# Mutating a minibinder against ribosomal silencing factor RsfS

A tryptophan on a β-strand was the landmark of the site targeted on RsfS, a protein that keeps bacterial ribosomal subunits from joining. Around it lay hydrophobic and acidic strand residues, flanked by loops and a helical segment. The binder was a helical miniprotein of 67 residues. Every structure and every verdict on binding below came from computation, not measurement.

Target sequence: MAIAGKELAIACARAAEEIQAEDICVLDLTGVSTLTDFMVVCSGTSLPHLKAVMRDVEKDVIEKFATSPAQAEGGSDSRWMVLDYIDVMVHVMHQELRDLYGLEDLWAEGKEVEWQDTAE

Starting binder: DLEKIIEKMKKEIEEKAGMIPPSYAKDPRIGLNYIERLYESGASEDFVKKLIDRLKKAMKYYLKKYQ

Backbone model:
Amino acid sequence: MAIAGKELAIACARAAEEIQAEDICVLDLTGVSTLTDFMVVCSGTSLPHLKAVMRDVEKDVIEKFATSPAQAEGGSDSRWMVLDYIDVMVHVMHQELRDLYGLEDLWAEGKEVEWQDTAE
Amino acid sequence: DLEKIIEKMKKEIEEKAGMIPPSYAKDPRIGLNYIERLYESGASEDFVKKLIDRLKKAMKYYLKKYQ
Repeated sequence: MAIAGKELAIACARAAEEIQAEDICVLDLTGVSTLTDFMVVCSGTSLPHLKAVMRDVEKDVIEKFATSPAQAEGGSDSRWMVLDYIDVMVHVMHQELRDLYGLEDLWAEGKEVEWQDTAE
Repeated sequence: DLEKIIEKMKKEIEEKAGMIPPSYAKDPRIGLNYIERLYESGASEDFVKKLIDRLKKAMKYYLKKYQ
């Protein structure tokens, strides 16, 4: 079953968590950005790990929800990878680039989305 | 030349941003800033051009909606 919007963003964040991506954040950008409605950002410090996160998120979302990105950016040597689902953009970034480019100012008006399963 | 395209779009966005009421529109300046950061980080020209085209289409949609 295909998913989109907030549910897609949450699914991406949970998939990234399963392969231990760091500092995972989901932002609701509706009313803020003209490019996308939701943004998922996560990071790591190892290129092989970043590549695994990108690959496993894409694979998991396809397998569970029959949903593929419209485009993707980032090859084997990229430290900033993007899965572009149009209404959701997933960023897998080396921590150094996340710090350098300061994506936090892009999200100043975005609202953080609770994405973790809090069943206890 | 992608750098000139980006600079031209900055100018267009600044001219048109005030025409879209905040309650109905997303701020295109945030989207362009994001595209610039991607380009500076080494993203491919094809990917950047696609994002620029998406931003242009979104701006046209919102400007038409307010006419």

In the starting model, binder helix 2 ran from the target's G31–L35 loop past L106 to that tryptophan, W80. The binder's next loop met target E73, and helix 3 crossed the strands bearing Q71, V82, D84 and M89. Each mutant was made from, and compared with, the best design so far, called the incumbent.

## 1. L51F

L51F reduced predicted binding. The leucine, in binder helix 3, had rested against target M89, whereas the phenylalanine mutant could not be placed reliably on the target. A rigid ring may have been too bulky for that space.

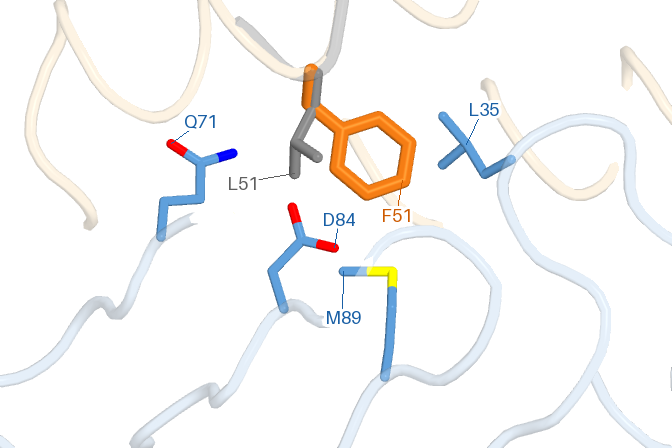
L51F overlaid on the incumbent's pose, with the old side chain gray, the new one orange, and target L35, Q71, D84 and M89 blue. The close-ups each come from a single predicted structure, whose polar contacts are dashed; a bond that most other predictions lack is treated as absent in the text.

## 2. S41Y

With S41Y, predicted binding was essentially unchanged, so the serine stayed. Both residues touched target W80 and Y101 from helix 2. Binder F47 gained contact with target A72, but binder R37 stopped packing against W80 and Y101, and binder I30 left target L106. The larger side chain seemed only to trade one set of contacts for another.

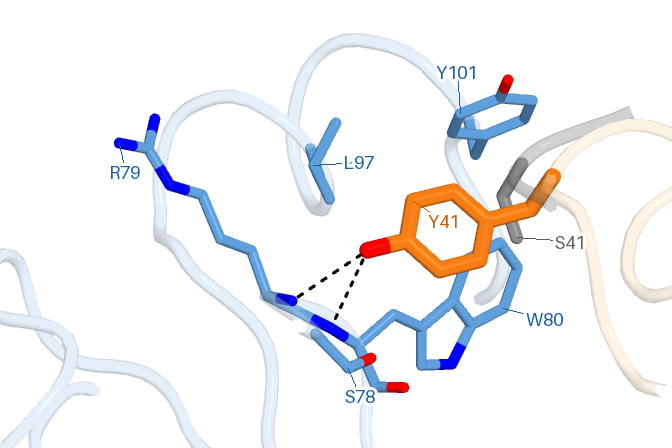
S41Y beside target W80, L97 and Y101.

## 3. F47L

The F47L mutant was predicted to bind worse. From helix 3, the phenylalanine had covered target Q71, E73, V82 and D84; with leucine, no dependable binding arrangement emerged. Hydrophobicity alone was apparently insufficient, perhaps because a broad, flat ring spans neighbouring strands better than a short, branched chain.

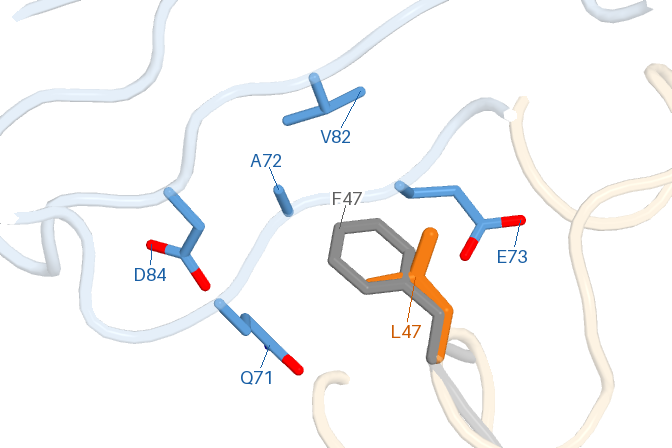
F47L overlaid on the incumbent's pose, near target Q71, E73, V82 and D84.

## 4. L38M

L38M left predicted affinity about where it was and was not kept. Methionine preserved this helix 2 position's contact with target W80 and also reached V82, while binder R37 lost its contact with W80. Either aliphatic side chain seemed adequate for this hydrophobic patch.

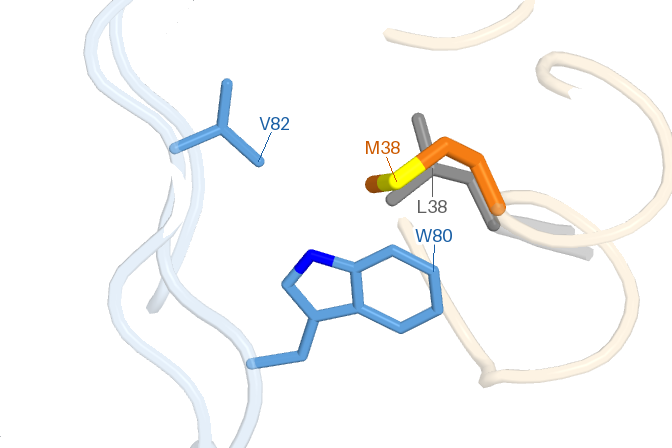
L38M with target W80 and V82.

## 5. K26Q

K26Q brought a predicted loss. The helix 2 lysine had lain along target G31, S33 and T34, and the mutant's position on the target was uncertain. Glutamine is both shorter and uncharged, and either difference could have mattered.

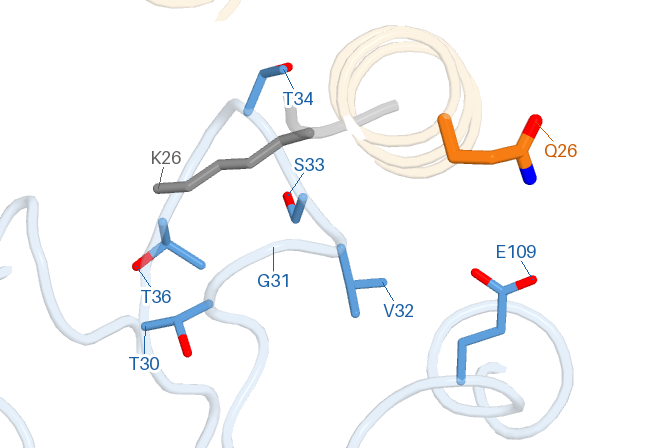
K26Q overlaid on the incumbent's pose, near target G31, S33, T34 and E109.

## 6. R54Y

Predicted affinity decreased sharply with R54Y. The helix 3 arginine had formed a salt bridge with target D84 while leaning on L35 and I86. Tyrosine offers neither the charge nor the flexible reach for that double role, which may explain why the mutant had no convincing fit.

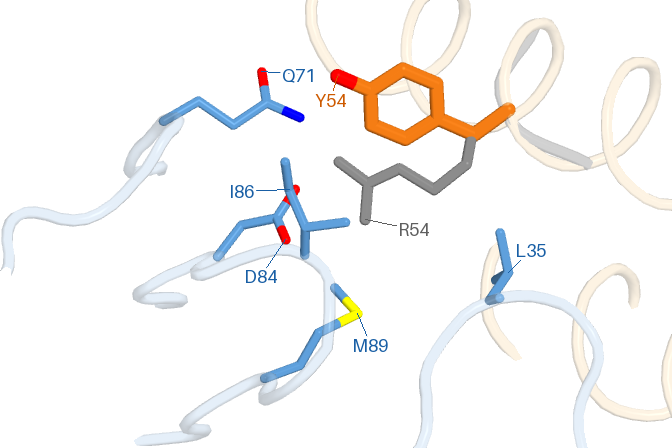
R54Y overlaid on the incumbent's pose, near target L35, D84 and I86.

## 7. F47Y

F47Y improved predicted binding and replaced the starting design as the incumbent. The ring still lay against target Q71, E73 and D84, though not V82 in this model, and its new hydroxyl hydrogen-bonded to D84. Elsewhere, binder Y34 reached target W80, binder K50 exchanged packing for a hydrogen bond at target Q71, and binder R54 left target I86. Unlike leucine, tyrosine kept the aromatic face, and adding a donor for the carboxylate probably supplied the advantage.

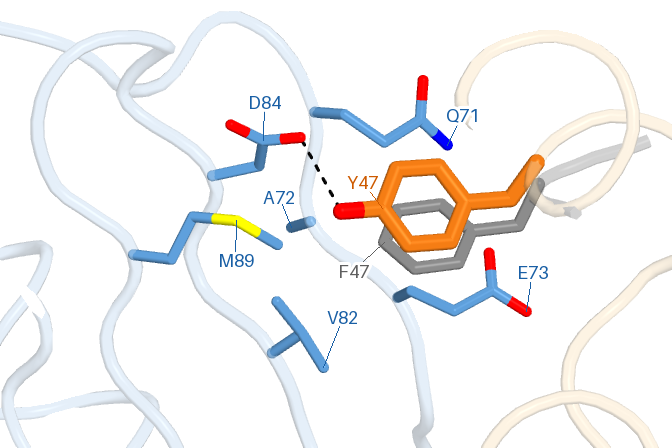
F47Y among target Q71, E73, V82 and D84.

## 8. D27Q

The modelled interface improved with D27Q, which was carried forward. This helix 2 aspartate had made a backbone hydrogen bond to target V32 in the starting model, but had no consistent partner in the incumbent. Glutamine touched V32 and hydrogen-bonded to the backbone of target G31. Its extra length and its amide, which can donate to a backbone carbonyl as aspartate cannot, plausibly suited the loop.

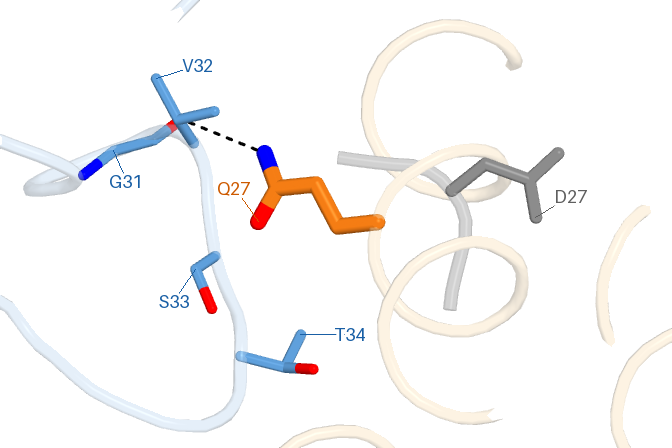
D27Q along target G31, V32, S33 and T34.

## 9. Y34Q

Y34Q decreased predicted affinity and was set aside. From the middle of helix 2, tyrosine had contacted target L35, W80, M89, H91, L103 and W107. Glutamine retained L35 and L103 and hydrogen-bonded to H91 and W107, but no longer reached W80 or M89. In this incumbent, the polar bonds apparently did not repay the lost aromatic packing.

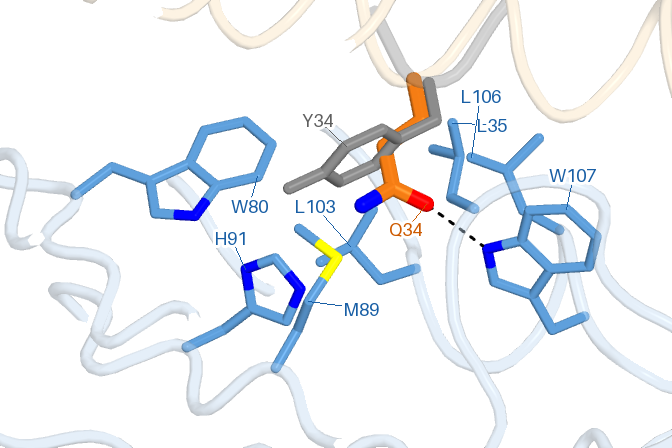
Y34Q surrounded by target L35, W80, M89, H91, L103 and W107.

## 10. G31K

The binder mutation G31K made the modelled interface deteriorate. Glycine, in helix 2, had only grazed target T34 and L35, whereas lysine pressed against L35. Binder Y34 and L38 gained contacts, but binder K26 lost the salt bridge it had by then formed with target E109, and binder Q27 and I30 lost packing against target V32 and W107, respectively. A long, charged side chain may have unsettled this end of the helix.

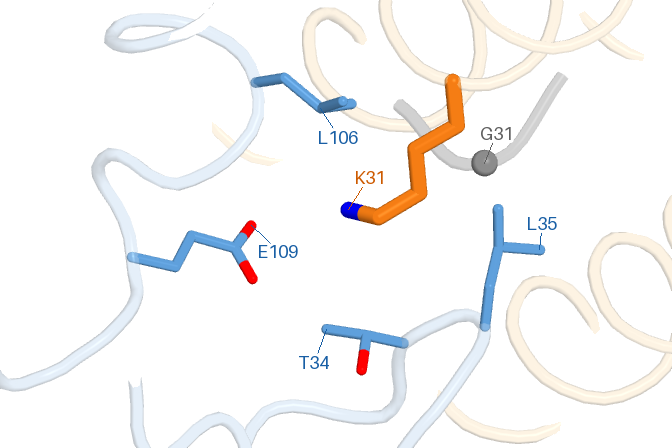
Binder G31K near target T34, L35, L106 and E109.

## 11. I35M

Predicted binding was reduced by I35M. Both side chains met target L35 from binder helix 2, and no other contact changed, so the contacts did not explain the result.

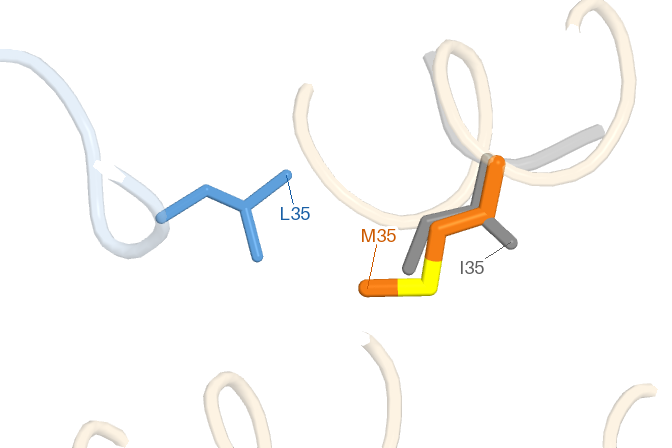
Binder I35M against target L35.

## 12. A43E

A43E caused a large predicted loss. The alanine, in the loop between binder helices 2 and 3, had sat against target E73, and the mutant could not be positioned with any certainty. Glutamate would put more bulk and a negative charge beside that carboxylate, making crowding and repulsion likely causes.

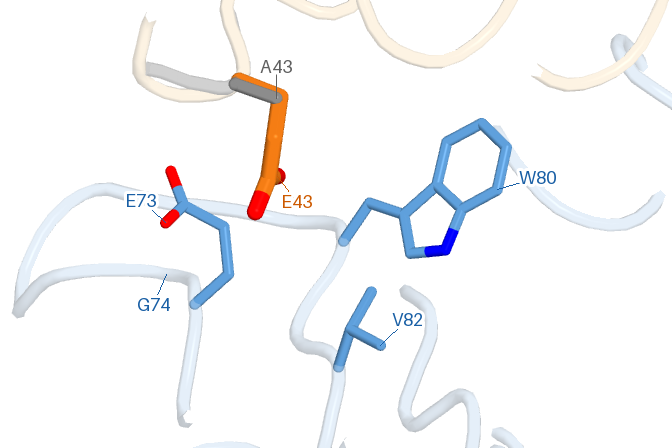
A43E overlaid on the incumbent's pose, near target E73, G74, W80 and V82.

## 13. P28L

The P28L mutant was predicted to bind better and became the incumbent. Proline, early in helix 2, had scarcely reached target T34, while leucine settled against it. Binder Q27 added contacts with target S33 and T34, and binder S41 regained target Y101, although binder I35 lost target L35. Better coverage of the loop, or release from proline's backbone constraint, could have been responsible.

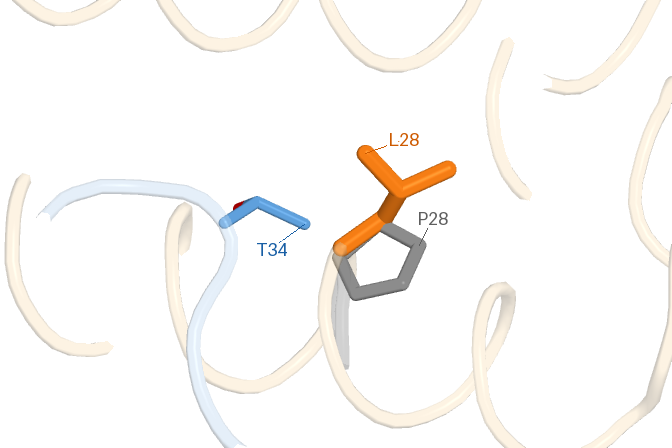
P28L beside target T34.

## 14. G31A, Y34Q, R37M and K50I

Together, G31A, Y34Q, R37M and K50I increased predicted affinity, and all four were carried forward. In binder helix 2, A31 fitted against target L35 and W107, where glycine had only brushed L35. Binder Q34 gave up target W80, M89 and H91, but touched L35, L103 and L106 and hydrogen-bonded to W107. Binder M37 kept arginine's packing against target W80 and Y101, without its L106 contact or its hydrogen bond to the Y101 backbone. In helix 3, I50 met target Q71 more fully than lysine had.

Elsewhere, binder I35 recovered target L35, while binder Q27 lost target S33 and T34, and binder N33 drew away from target L106. No single mutation could be credited. Y34Q alone had been a predicted loss, so its new surroundings either made it useful or outweighed its cost.

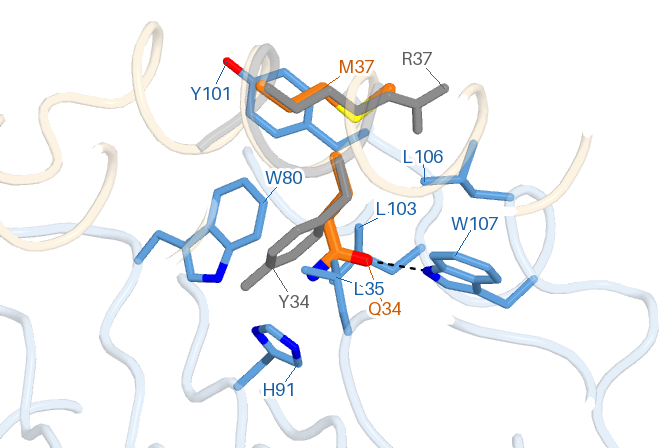
Y34Q and R37M with target L35, W80, Y101, L103, L106 and W107.

## 15. A31P

With A31P, the modelled interface deteriorated. Proline kept alanine's contacts with target L35 and W107 and added S33. Binder Q27 gained contacts with the target loop, including hydrogen bonds to T34, but binder Q34 lost target L35. Proline lacks the backbone NH that helices use for hydrogen bonding, so strain in helix 2 may have outweighed the additions.

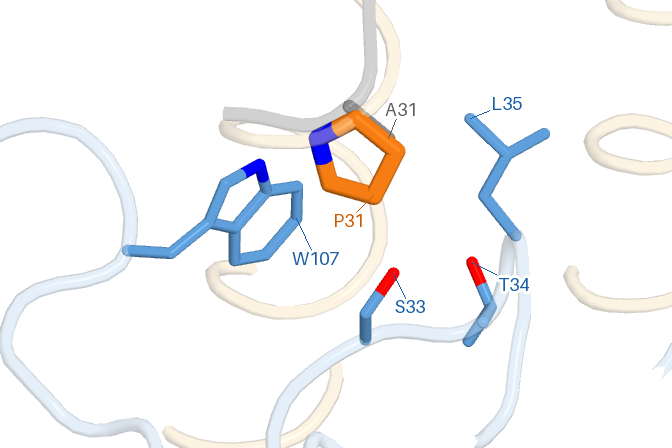
A31P near target S33, T34, L35 and W107.

## 16. L2I, Q27D, M37F and L51M

The combination of L2I, Q27D, M37F and L51M reduced predicted binding, and none was kept. Binder position 2, in helix 1, had no lasting target contact either way. Binder D27 still touched target V32 but lost the hydrogen bond to the target G31 backbone. Binder F37 met target W80 and Y101 as methionine had, and M51 lay against target L35 and M89, which leucine had only skimmed. Binder Q34 gained a hydrogen bond to target H91, while binder Y47 lost target V82, a contact present in the incumbent.

Q27D was a natural suspect because it reversed an earlier predicted gain, but this mutant did not isolate it.

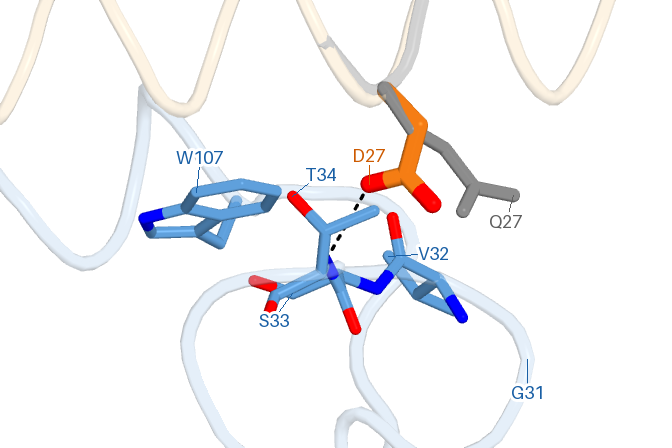
Q27D with target G31, V32, S33, T34 and W107.

## 17. Y47H

The Y47H mutant was predicted to bind far worse. Histidine kept contact with target Q71, E73 and D84 and hydrogen-bonded to both acids, but lost V82. Binder L51 and R54 gained packing against target L35 and I86, respectively. These contacts hardly explained so large an effect. Taken with F47L, the result suggested a need for a large aromatic ring that extra hydrogen bonding could not replace.

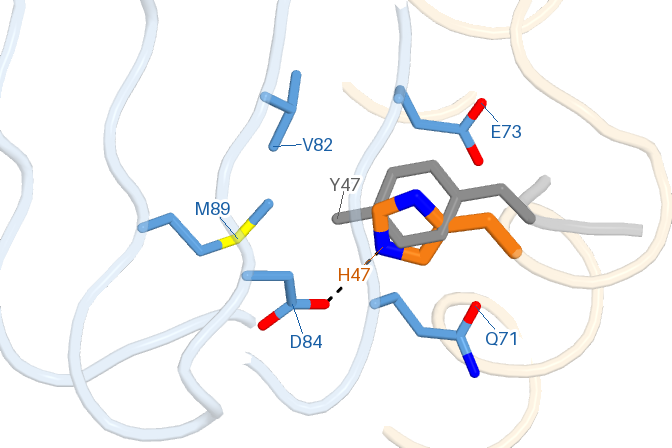
Y47H among target Q71, E73, V82 and D84.

## 18. N33L

N33L made no appreciable difference to predicted binding, and the incumbent stood. Leucine rested on target L106, which the helix 2 asparagine had hardly reached. The added hydrophobic contact may have been too peripheral to matter.

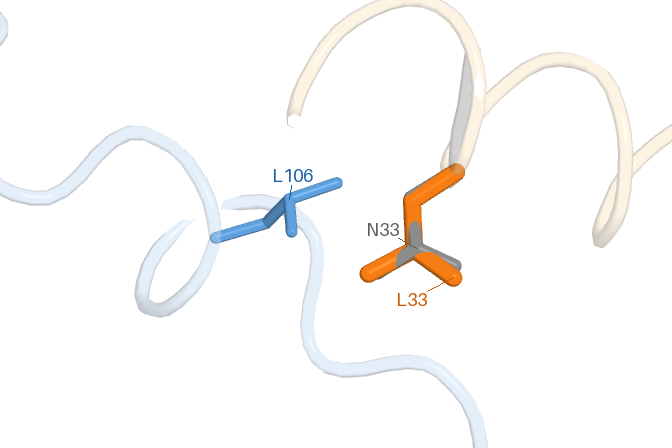
N33L beside target L106.

## The final design

The best design was mutant 14, which differed from the start by D27Q, P28L, G31A, Y34Q, R37M, F47Y and K50I. It was predicted to bind far better than the starting binder, and its interface was modelled with confidence.

Final binder: DLEKIIEKMKKEIEEKAGMIPPSYAKQLRIALNQIEMLYESGASEDYVKILIDRLKKAMKYYLKKYQ

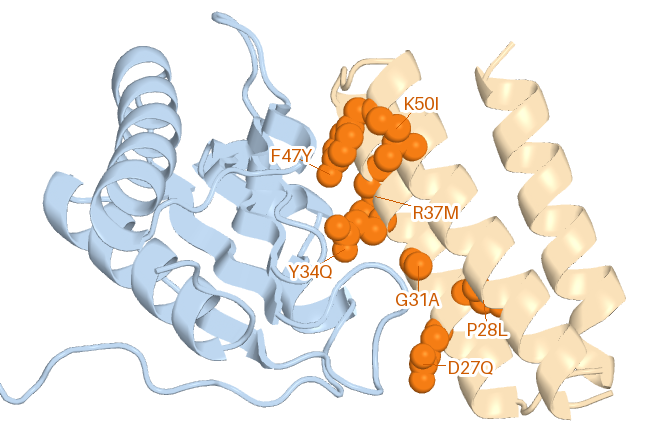
The whole final complex, with the target pale blue, the binder pale orange, and side chains that differ from the start as orange spheres.

## What RsfS wanted from a binder

Over the target's strands, the predictions favored a large aromatic ring at binder position 47, best of all tyrosine, and arginine at 54, both engaging target D84. They preferred alanine to glutamate at binder position 43, beside target E73, to which binder S44 hydrogen-bonded.

Along the target's G31–L35 loop, they favored lysine at binder position 26, within reach of target E109, a hydrogen-bond-donating glutamine at 27, leucine at 28, a small residue at 31 and isoleucine at 35. Target W80 was covered by the aliphatic side chains of binder M37 and L38. M37, like A31, Q34 and I50, was supported only as part of a combination.

The predictions argued most strongly against an acid at 43, histidine at 47 and tyrosine in place of the salt-bridging arginine at 54. They also disfavored leucine at 47, phenylalanine at 51, lysine or proline at 31, and Y34Q on its own. Extra hydrophobic surface at 33 or 41 brought no predicted gain.